# Changing the interface between a nanobody and ribosomal protein uS15

The target was small ribosomal subunit protein uS15 from Staphylococcus aureus.

Target sequence: MAISQERKNEIIKEYRVHETDTGSPEVQIAVLTAEINAVNEHLRTHKKDHHSRRGLLKMVGRRRHLLNYLRSKDIQRYRELIKSLGIRR

Starting nanobody, numbered sequentially along the chain: DVQLVESGGGLVQAGGSLRLSCAASGFTVSKGIWYWGRQAPGKGREWVSGINLVFDNTAYASSVKGRFTISRDNAKNTLYLQMNNLKPEDTALYYCAREIGFRGIYDYWGQGTQVTVSS

Predicted starting complex, target first:
């Protein structure tokens, strides 16, 4: 289950850390968060969609890896990002 | 292009309440990341409260948490800041802002509305 390209482009614009940024940890984590949210919403009404559940687990793992990386590199960037995304720690 | 016009400021006694409005044009409030800031005389700008409509969350500075509430009315394309239990230290020029890019690559600001809290 993927978010629309329009939604993805909106997220990239709001989370880029410079004008040409398409791949910073901030952007990648924001896009993954939106994808995770969309799949979680889908699974609330499609509880037996095991393909989407497997995809969710992969995305959660990738986001955790990126969050750990960002935290290790710049704790302040990490804190501001999780606050903006609404991720509790 | 975004144009932001704040209103609702004024003189109020300590303990009182005010509701600030930020009318936006040229941009849709229901999208994006928005905030209220303030600047007291002779001091730097202070972030007060933000609303993130990309991921549907809000945040507040510790100095105002529990007293101020950020909200919006999408039909009126307007942001609000409800300020309760006002203190003299809340005296400032209050402005709304649209944040583009993470950590403020570009911000658009209004002219601001003055809030003065007398003791």
């Amino acid at each position: 289950m993927a978010i629309s390209q329009e939604r993805k482009n909106e997220i990239i614009k709001e989370y880029r850390v410079h004008e040409t940024d398409t791949g910073s940890p901030e952007v990648q984590i924001a896009v993954l968060t939106a994808e995770i949210n969309a799949v979680n919403e889908h699974l609330r009404t499609h509880k037996k969609d095991h393909h989407s559940r497997r995809g969710l687990l992969k995305m959660v793992g990738r986001r955790r890896h990126l969050l750990n990386y960002l935290r290790s590199k710049d704790i302040q960037r990490y804190r501001e990002l999780i606050k903006s995304l609404g991720i509790r720690r | 292009d975004v144009q932001l016009v704040e209103s609702g400021g004024g003189l109020v006694q300590a303990g009182g309440s005010l509701r600030l409005s930020c009318a936006a044009s040229g941009f849709t409030v229901s999208k994006g990341i928005w905030y209220w800031g303030r600047q007291a005389p002779g001091k730097g700008r202070e972030w007060v409260s933000g609303i993130n409509l990309v991921f549907d969350n809000t945040a507040y500075a510790s100095s105002v948490k529990g007293r101020f509430t950020i909200s919006r009315d999408n039909a009126k394309n307007t942001l609000y800041l409800q300020m309760n239990n006002l203190k003299p230290e809340d005296t400032a020029l209050y402005y709304c802002a649209r944040e583009i890019g993470f950590r403020g690559i570009y911000d658009y600001w209004g002219q601001g509305t003055q809030v003065t809290v007398s003791s």

All structures and changes in binding described here were predicted by computation, and none was measured.

## The loops around target Y15 and E80

The first candidate made one change in the binder's CDR1, I33W, where isoleucine had rested against target Y15. With tryptophan in place, the binder was predicted to bind far worse, and the starting design stayed as the baseline. No reliable bound arrangement emerged, so there were no new contacts to read. A broad, rigid indole may simply have been too much for the space beside that tyrosine.

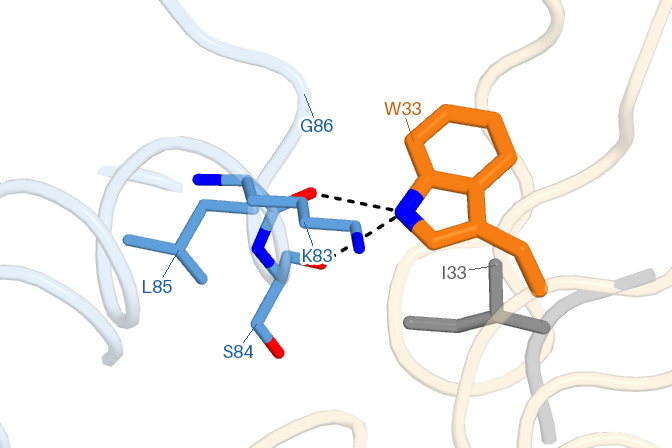
I33W with target K83, S84, L85 and G86, the old binder overlaid on the new pose, showing the old side chain in gray, the new one in orange and target residues in blue. Dashes in these pictures mark polar contacts in a single prediction; only those that persist from model to model count as bonds in the text.

The next candidate combined N57F in CDR2 with F102L and I105G in CDR3. Binder N57 had hydrogen-bonded to the backbone of target S84, and binder I105 had lain along target R16, V17 and H18. Binder F102 had touched target Y15, V17, E26, E80 and L81 while pairing its backbone with those of target E14 and R16. In this model, the changes appeared to leave the binder much worse at binding. It could not be placed with confidence. Losing a polar group and trimming hydrophobic surface could both have hurt, but no single change could be blamed.

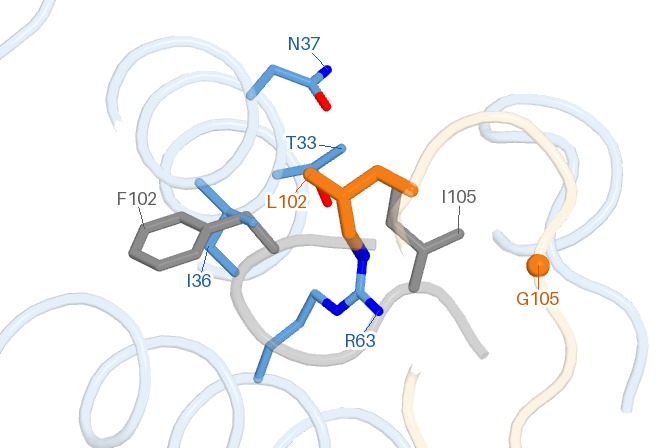
F102L and I105G in overlay, with target T33, I36, N37 and R63.

R103L replaced a CDR3 arginine that had formed a salt bridge with target E80. Against the baseline, it was predicted to make a far poorer binder. There was no dependable pose to inspect. Leucine is shorter than arginine and uncharged, so loss of the ion pair was a reasonable suspect.

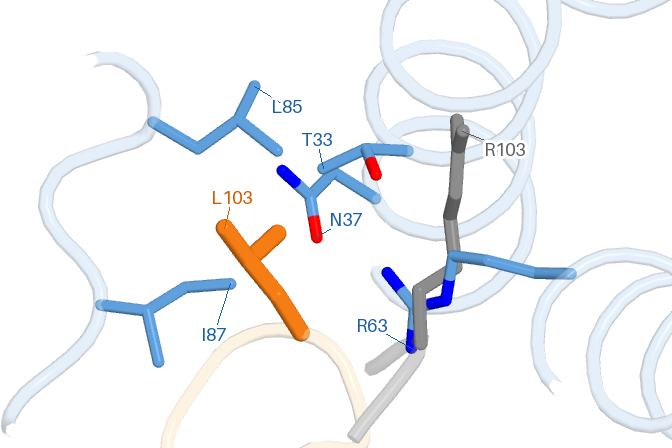
R103L in overlay, with target T33, N37, R63, L85 and I87.

L53A, V54I and I105L came together. Binder L53 had made no consistent contact, while V54 had touched target E14 and used its backbone to hydrogen-bond with target R7. Binder I105 had covered the target loop from R16 to H18. With these changes in place, predicted binding was about the same, and they were not kept. A53 stayed out of contact, and I54 retained valine's contacts while also reaching target Y15. L105 touched only target H18, and binder K31 came against target E10. Small gains and losses may have cancelled.

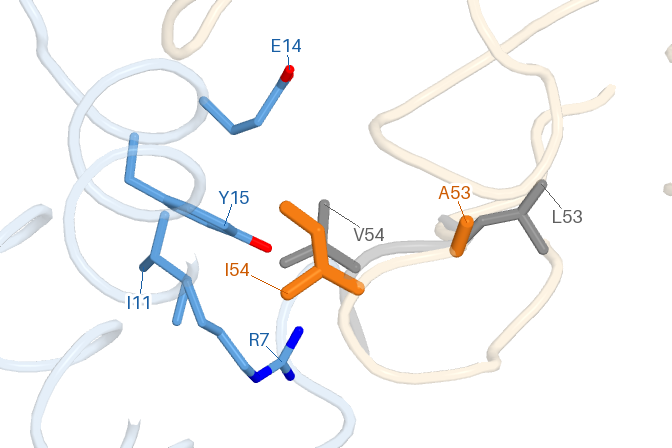
V54I and L53A, with target R7, I11, E14 and Y15.

## CDR2 and the target helices

Another candidate carried K31R, F55W and E99R. Binder F55 had sat in a largely hydrophobic patch formed by target I11, Y15, A30, T33, A34 and L85. Binder K31 had only grazed target E6 and E10, as binder E99 had target E14. In this model, the combination appeared to weaken binding. Yet W55 occupied the same patch and added a hydrogen bond to target Y15, R31 and E99's replacement remained marginal, and framework W47 met target K83. The contacts did not explain the decline, a reminder that an extra hydrogen bond need not mean a better design.

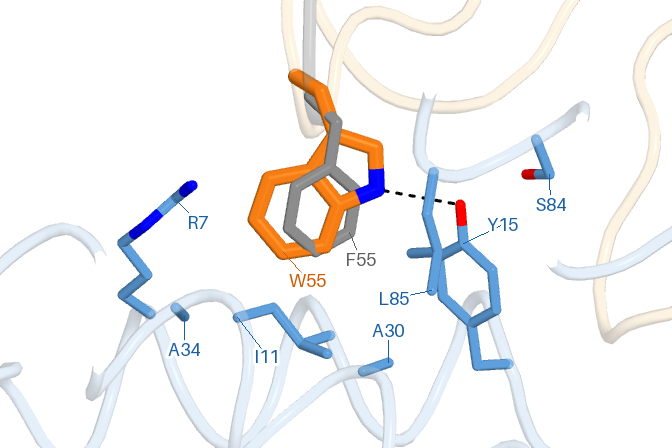
F55W, with target R7, I11, Y15, A30, A34, S84 and L85.

N52F changed a CDR2 asparagine that had hydrogen-bonded to target Y15 and to both the side chain and backbone of target S84. The result was predicted to be a much poorer binder than the baseline. Its position on the target was uncertain. A phenyl ring cannot reproduce an amide's hydrogen bonds and needs more room, so this small polar network probably mattered.

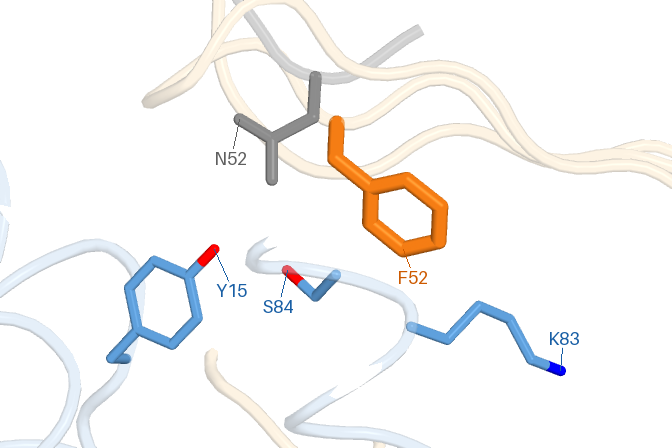
N52F, with target Y15, K83 and S84.

## CDR3 and the surface around target Y15

F102M altered the CDR3 residue lying among target Y15, V17, E26, E80 and L81, with backbone bonds to target E14 and R16. With methionine in place, the binder was expected to bind better, and this became the baseline. M102 kept most of that packing and the bond to target R16, but lost target L81 and the bond to target E14. Binder K31 gained contact with target E10. These contacts offered no obvious explanation, though a flexible thioether may have fitted this partly polar site more comfortably than a rigid ring.

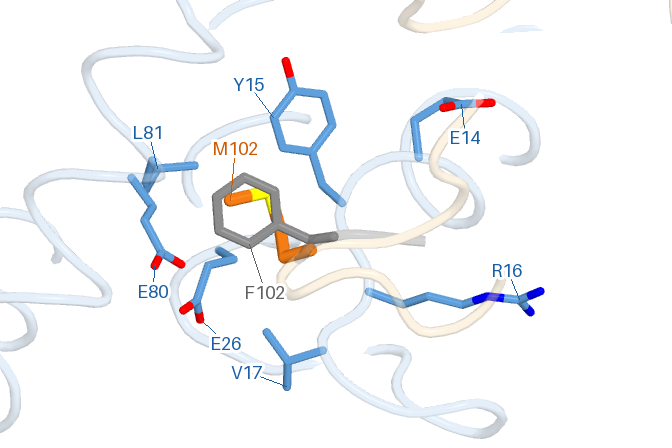
F102M, with target E14, Y15, R16, V17, E26, E80 and L81.

On that background came F55L, M102L and Y106P. Binder F55 had covered the patch around target A30 and L85, M102 had lain against target Y15, V17, E26 and E80, and binder Y106 had touched and hydrogen-bonded to target E19. In this model, the set appeared to leave binding far weaker. No trustworthy complex resulted. Proline removes the tyrosine hydroxyl and restricts the backbone, and either leucine might have fitted poorly, but their effects could not be separated.

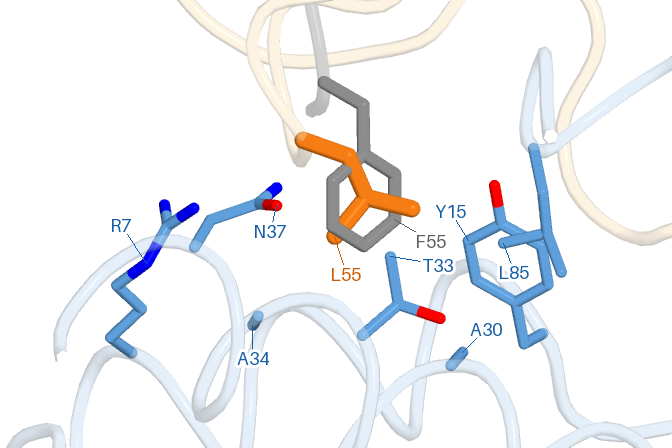
F55L, with target R7, Y15, A30, T33, A34, N37 and L85.

I105L was then tried alone, replacing the isoleucine that lay along target R16, V17 and H18. Against the baseline, it was predicted to give a far poorer binder. The model found no convincing placement, and the reason was unclear. The same swap had been part of a neutral combination earlier, which suggested that its effect depended on the rest of the binder.

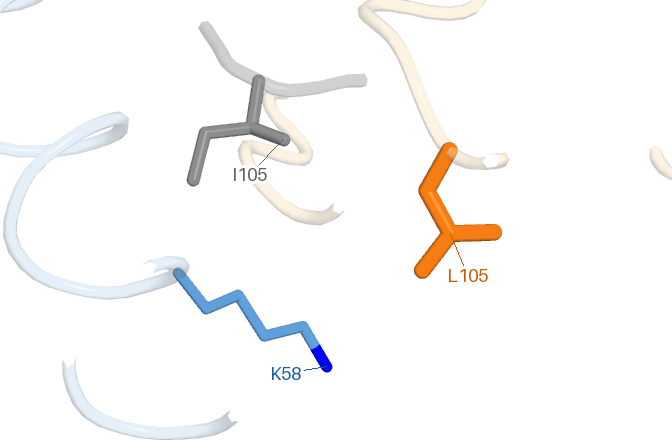
I105L in overlay, with target K58.

The next set was F27Y, I33D and F55L. In CDR1, F27 had just brushed target K13 and I33 had leaned on target Y15, while binder F55 had filled its hydrophobic patch. With these in place, modelled binding fell sharply. The pose was too uncertain to interpret. An aspartate near target E14 could have been repelled, and leucine could have underfilled the patch, though neither idea was tested separately.

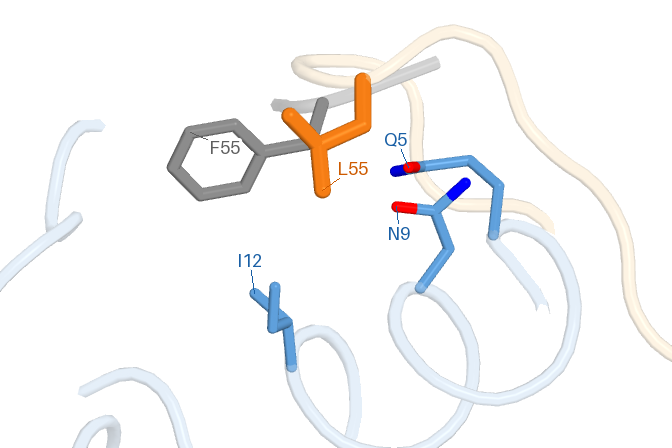
F55L in overlay, with target Q5, N9 and I12.

R103Y returned to the CDR3 arginine, which in this baseline rested against target R77. In this model, tyrosine appeared to make the binder much worse at binding. No credible pose accompanied it. Since the arginine no longer bridged to target E80, that ion pair could not be the whole story at this position. Its flexibility or its comfort in water may also have counted.

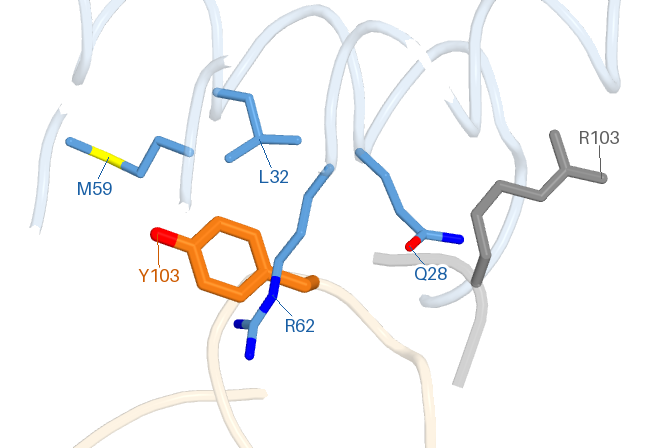
R103Y in overlay, with target Q28, L32, M59 and R62.

F55L was next combined with G101I and the reversion M102F. Binder G101 had skimmed target K13, E14 and R16, while binder F55 and M102 had both packed against target Y15 and their respective patches. The candidate was predicted to bind far more poorly than the baseline. It lacked a reliable pose. Because F102 had been compatible with a defined interface at the start, suspicion fell on a smaller side chain at 55, or a branched one where the loop may have needed glycine's freedom.

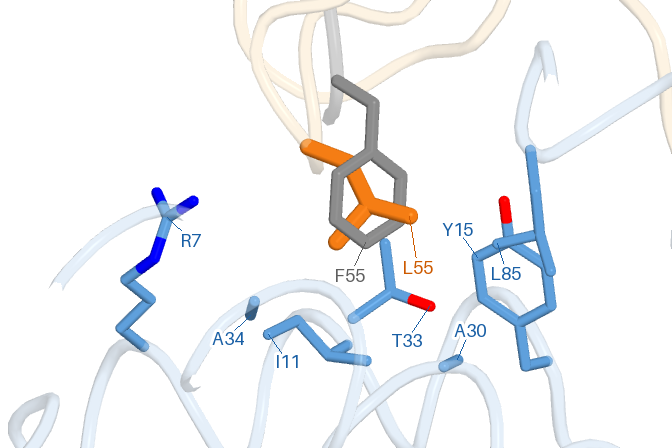
F55L, with target R7, I11, Y15, A30, T33, A34 and L85.

## CDR1 and target E10 and E14

K31T, I33R and I105G formed the next candidate. Binder K31 had by now made a salt bridge with target E10, I33 had touched target Y15, and I105 had covered target R16 to H18. With the three changes in place, predicted binding improved, and all were carried forward.

T31 hydrogen-bonded to target E10. R33 preserved the packing on target Y15 and added a salt bridge to target E14 and a hydrogen bond to its backbone, while G105 made no lasting contact. Elsewhere, binder W47 met target K83, M102 lost target V17, and Y106 shifted its hydrogen bond to the backbone of target E19. Arginine's greasy stem and charged tip seemed well suited to a tyrosine beside a glutamate, although the gain belonged to the whole set.

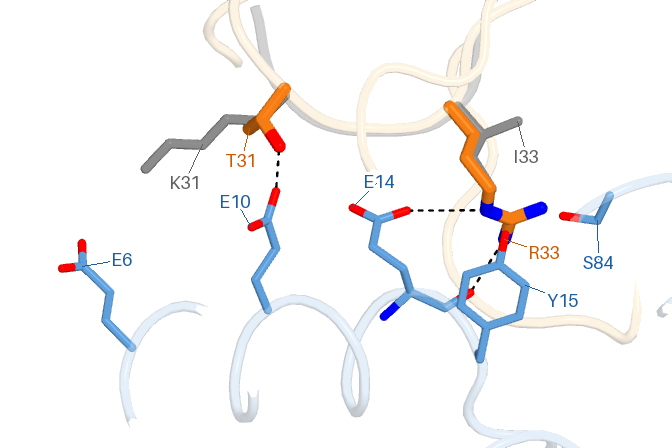
I33R and K31T, with target E6, E10, E14, Y15 and S84.

R33H exchanged that arginine, with its links to target E14 and Y15, for histidine. In this model, the change appeared to leave binding far weaker. H33 still touched target Y15 and hydrogen-bonded to it and to target S84, but no longer engaged target E14. Binder N52 lost its hydrogen bond to target Y15, T31 lost its bond to target E10, and W47 left target K83. A shorter, mostly neutral side chain probably could not replace the salt bridge, and may have disturbed the neighboring network.

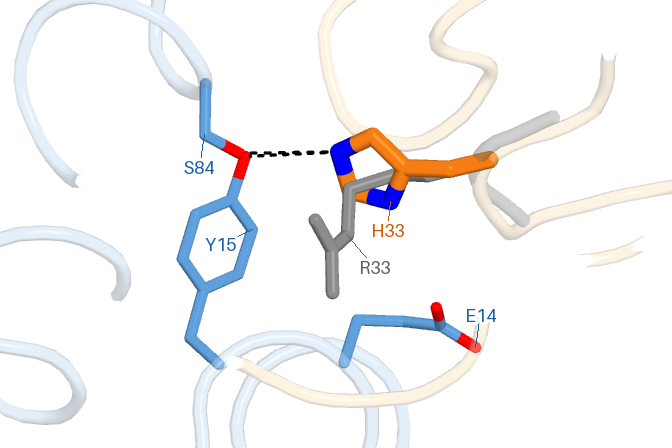
R33H, with target E14, Y15 and S84.

R33S put serine in place of the same arginine beside target E14 and Y15. Against the baseline, it was predicted to yield a much poorer binder. No well-defined complex was obtained. Serine offers neither arginine's charge and reach nor the packing surface of the original isoleucine, which plausibly accounted for the drop.

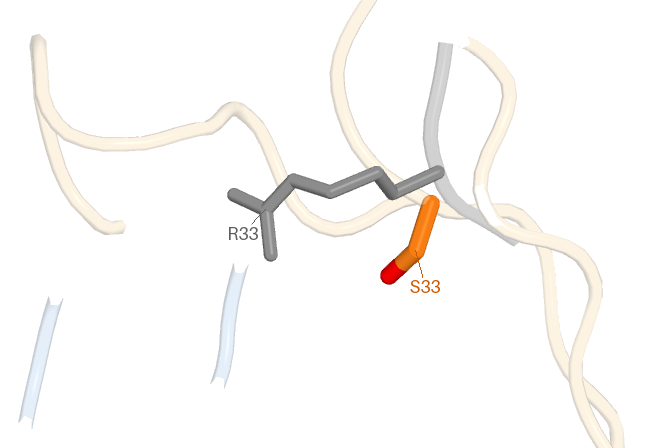
R33S, with the old binder overlaid on the new pose.

T31H, I100E and M102E followed. Binder T31 had hydrogen-bonded to target E10, I100 had touched target K13, and M102 had nestled among target Y15, E26, E80 and L81. With these changes, the binder was expected to bind far worse. Its placement was unresolved. A carboxylate near target E26 and E80 was a likely source of repulsion, although the other changes may have contributed.

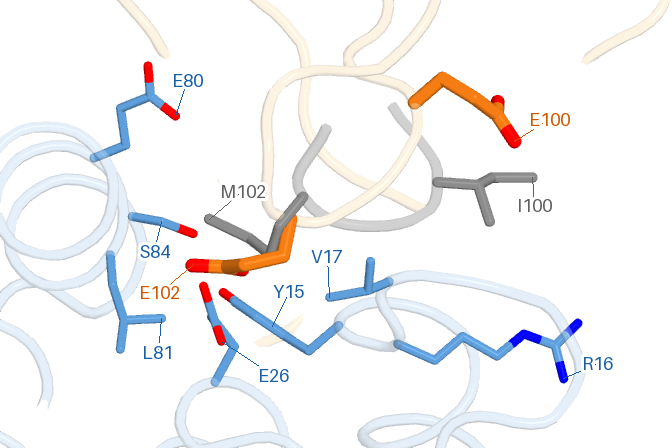
M102E and I100E, with target Y15, R16, V17, E26, E80, L81 and S84.

## CDR3 beside target R77 and the R16 to E19 loop

R103W replaced an arginine that now touched target V17 and sat near the like charge of target R77. In this model, it appeared to leave the binder worse at binding. W103 lay against target Q76, R77 and E80, but binder W47 lost target K83, I100 lost target K13, and M102 lost target E26. Accommodating the ring may have shifted the binder enough to outweigh any relief from repulsion.

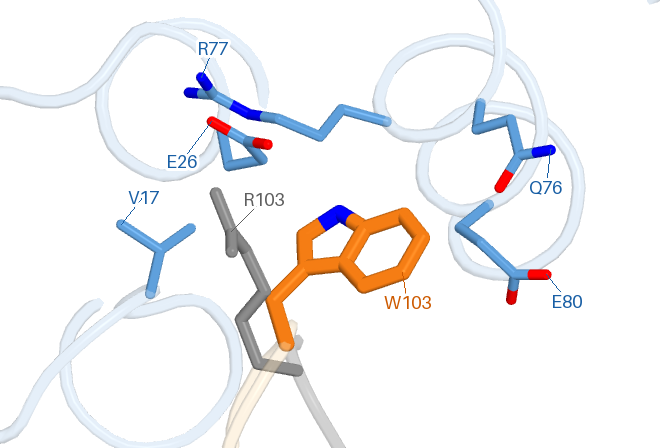
R103W, with target V17, E26, Q76, R77 and E80.

G105L added a side chain where the CDR3 glycine had made no persistent contact. Against the baseline, it was predicted to give a better binder, and it was kept. L105 packed against target R16 and H18, and binder Y106 moved its hydrogen bond from the backbone of target E19 back to the side chain. Covering the loop again probably helped. Leucine was being compared with glycine here, on a different CDR1 background, so this did not show that it beat isoleucine.

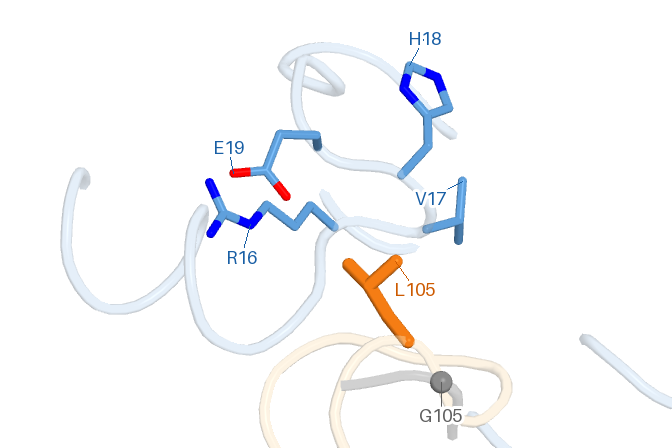
G105L, with target R16, V17, H18 and E19.

## The interface as a whole

That candidate was the best overall, carrying K31T, I33R, F102M and I105L relative to the start. It was predicted to bind far better than the starting nanobody, with moderate confidence in the modelled interface.

Final sequence: DVQLVESGGGLVQAGGSLRLSCAASGFTVSTGRWYWGRQAPGKGREWVSGINLVFDNTAYASSVKGRFTISRDNAKNTLYLQMNNLKPEDTALYYCAREIGMRGLYDYWGQGTQVTVSS

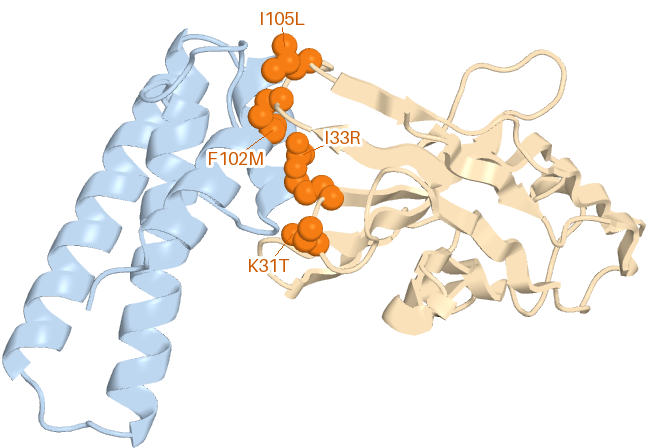
The whole final complex, with the target in pale blue, the binder in pale orange and side chains that differ from the start as orange spheres.

The predictions favored a binder that surrounded target Y15 and engaged the neighboring E14. On the binder, that meant a long, positive arginine at 33, a small hydrogen-bonding asparagine at 52 and a flexible, nonpolar methionine at 102. Arginine at 103 outperformed every replacement tried, and leucine beat glycine at 105 once T31 and R33 were present. Binder F55 covered the hydrophobic patch, G101 lay against the target backbone, and T31 and Y106 bonded to target E10 and E19, respectively, though these positions were only changed in combinations. Binder R98, never varied, also formed a salt bridge with target E14.

The predictions disfavored tryptophan, histidine or serine at binder position 33, phenylalanine at 52, and leucine or aromatic rings at 103. Less directly, they argued against acidic residues facing the target's glutamates, shrinking F55, or constraining CDR3 at 101 or 106. Even a swap as mild as isoleucine to leucine needed checking in each new background.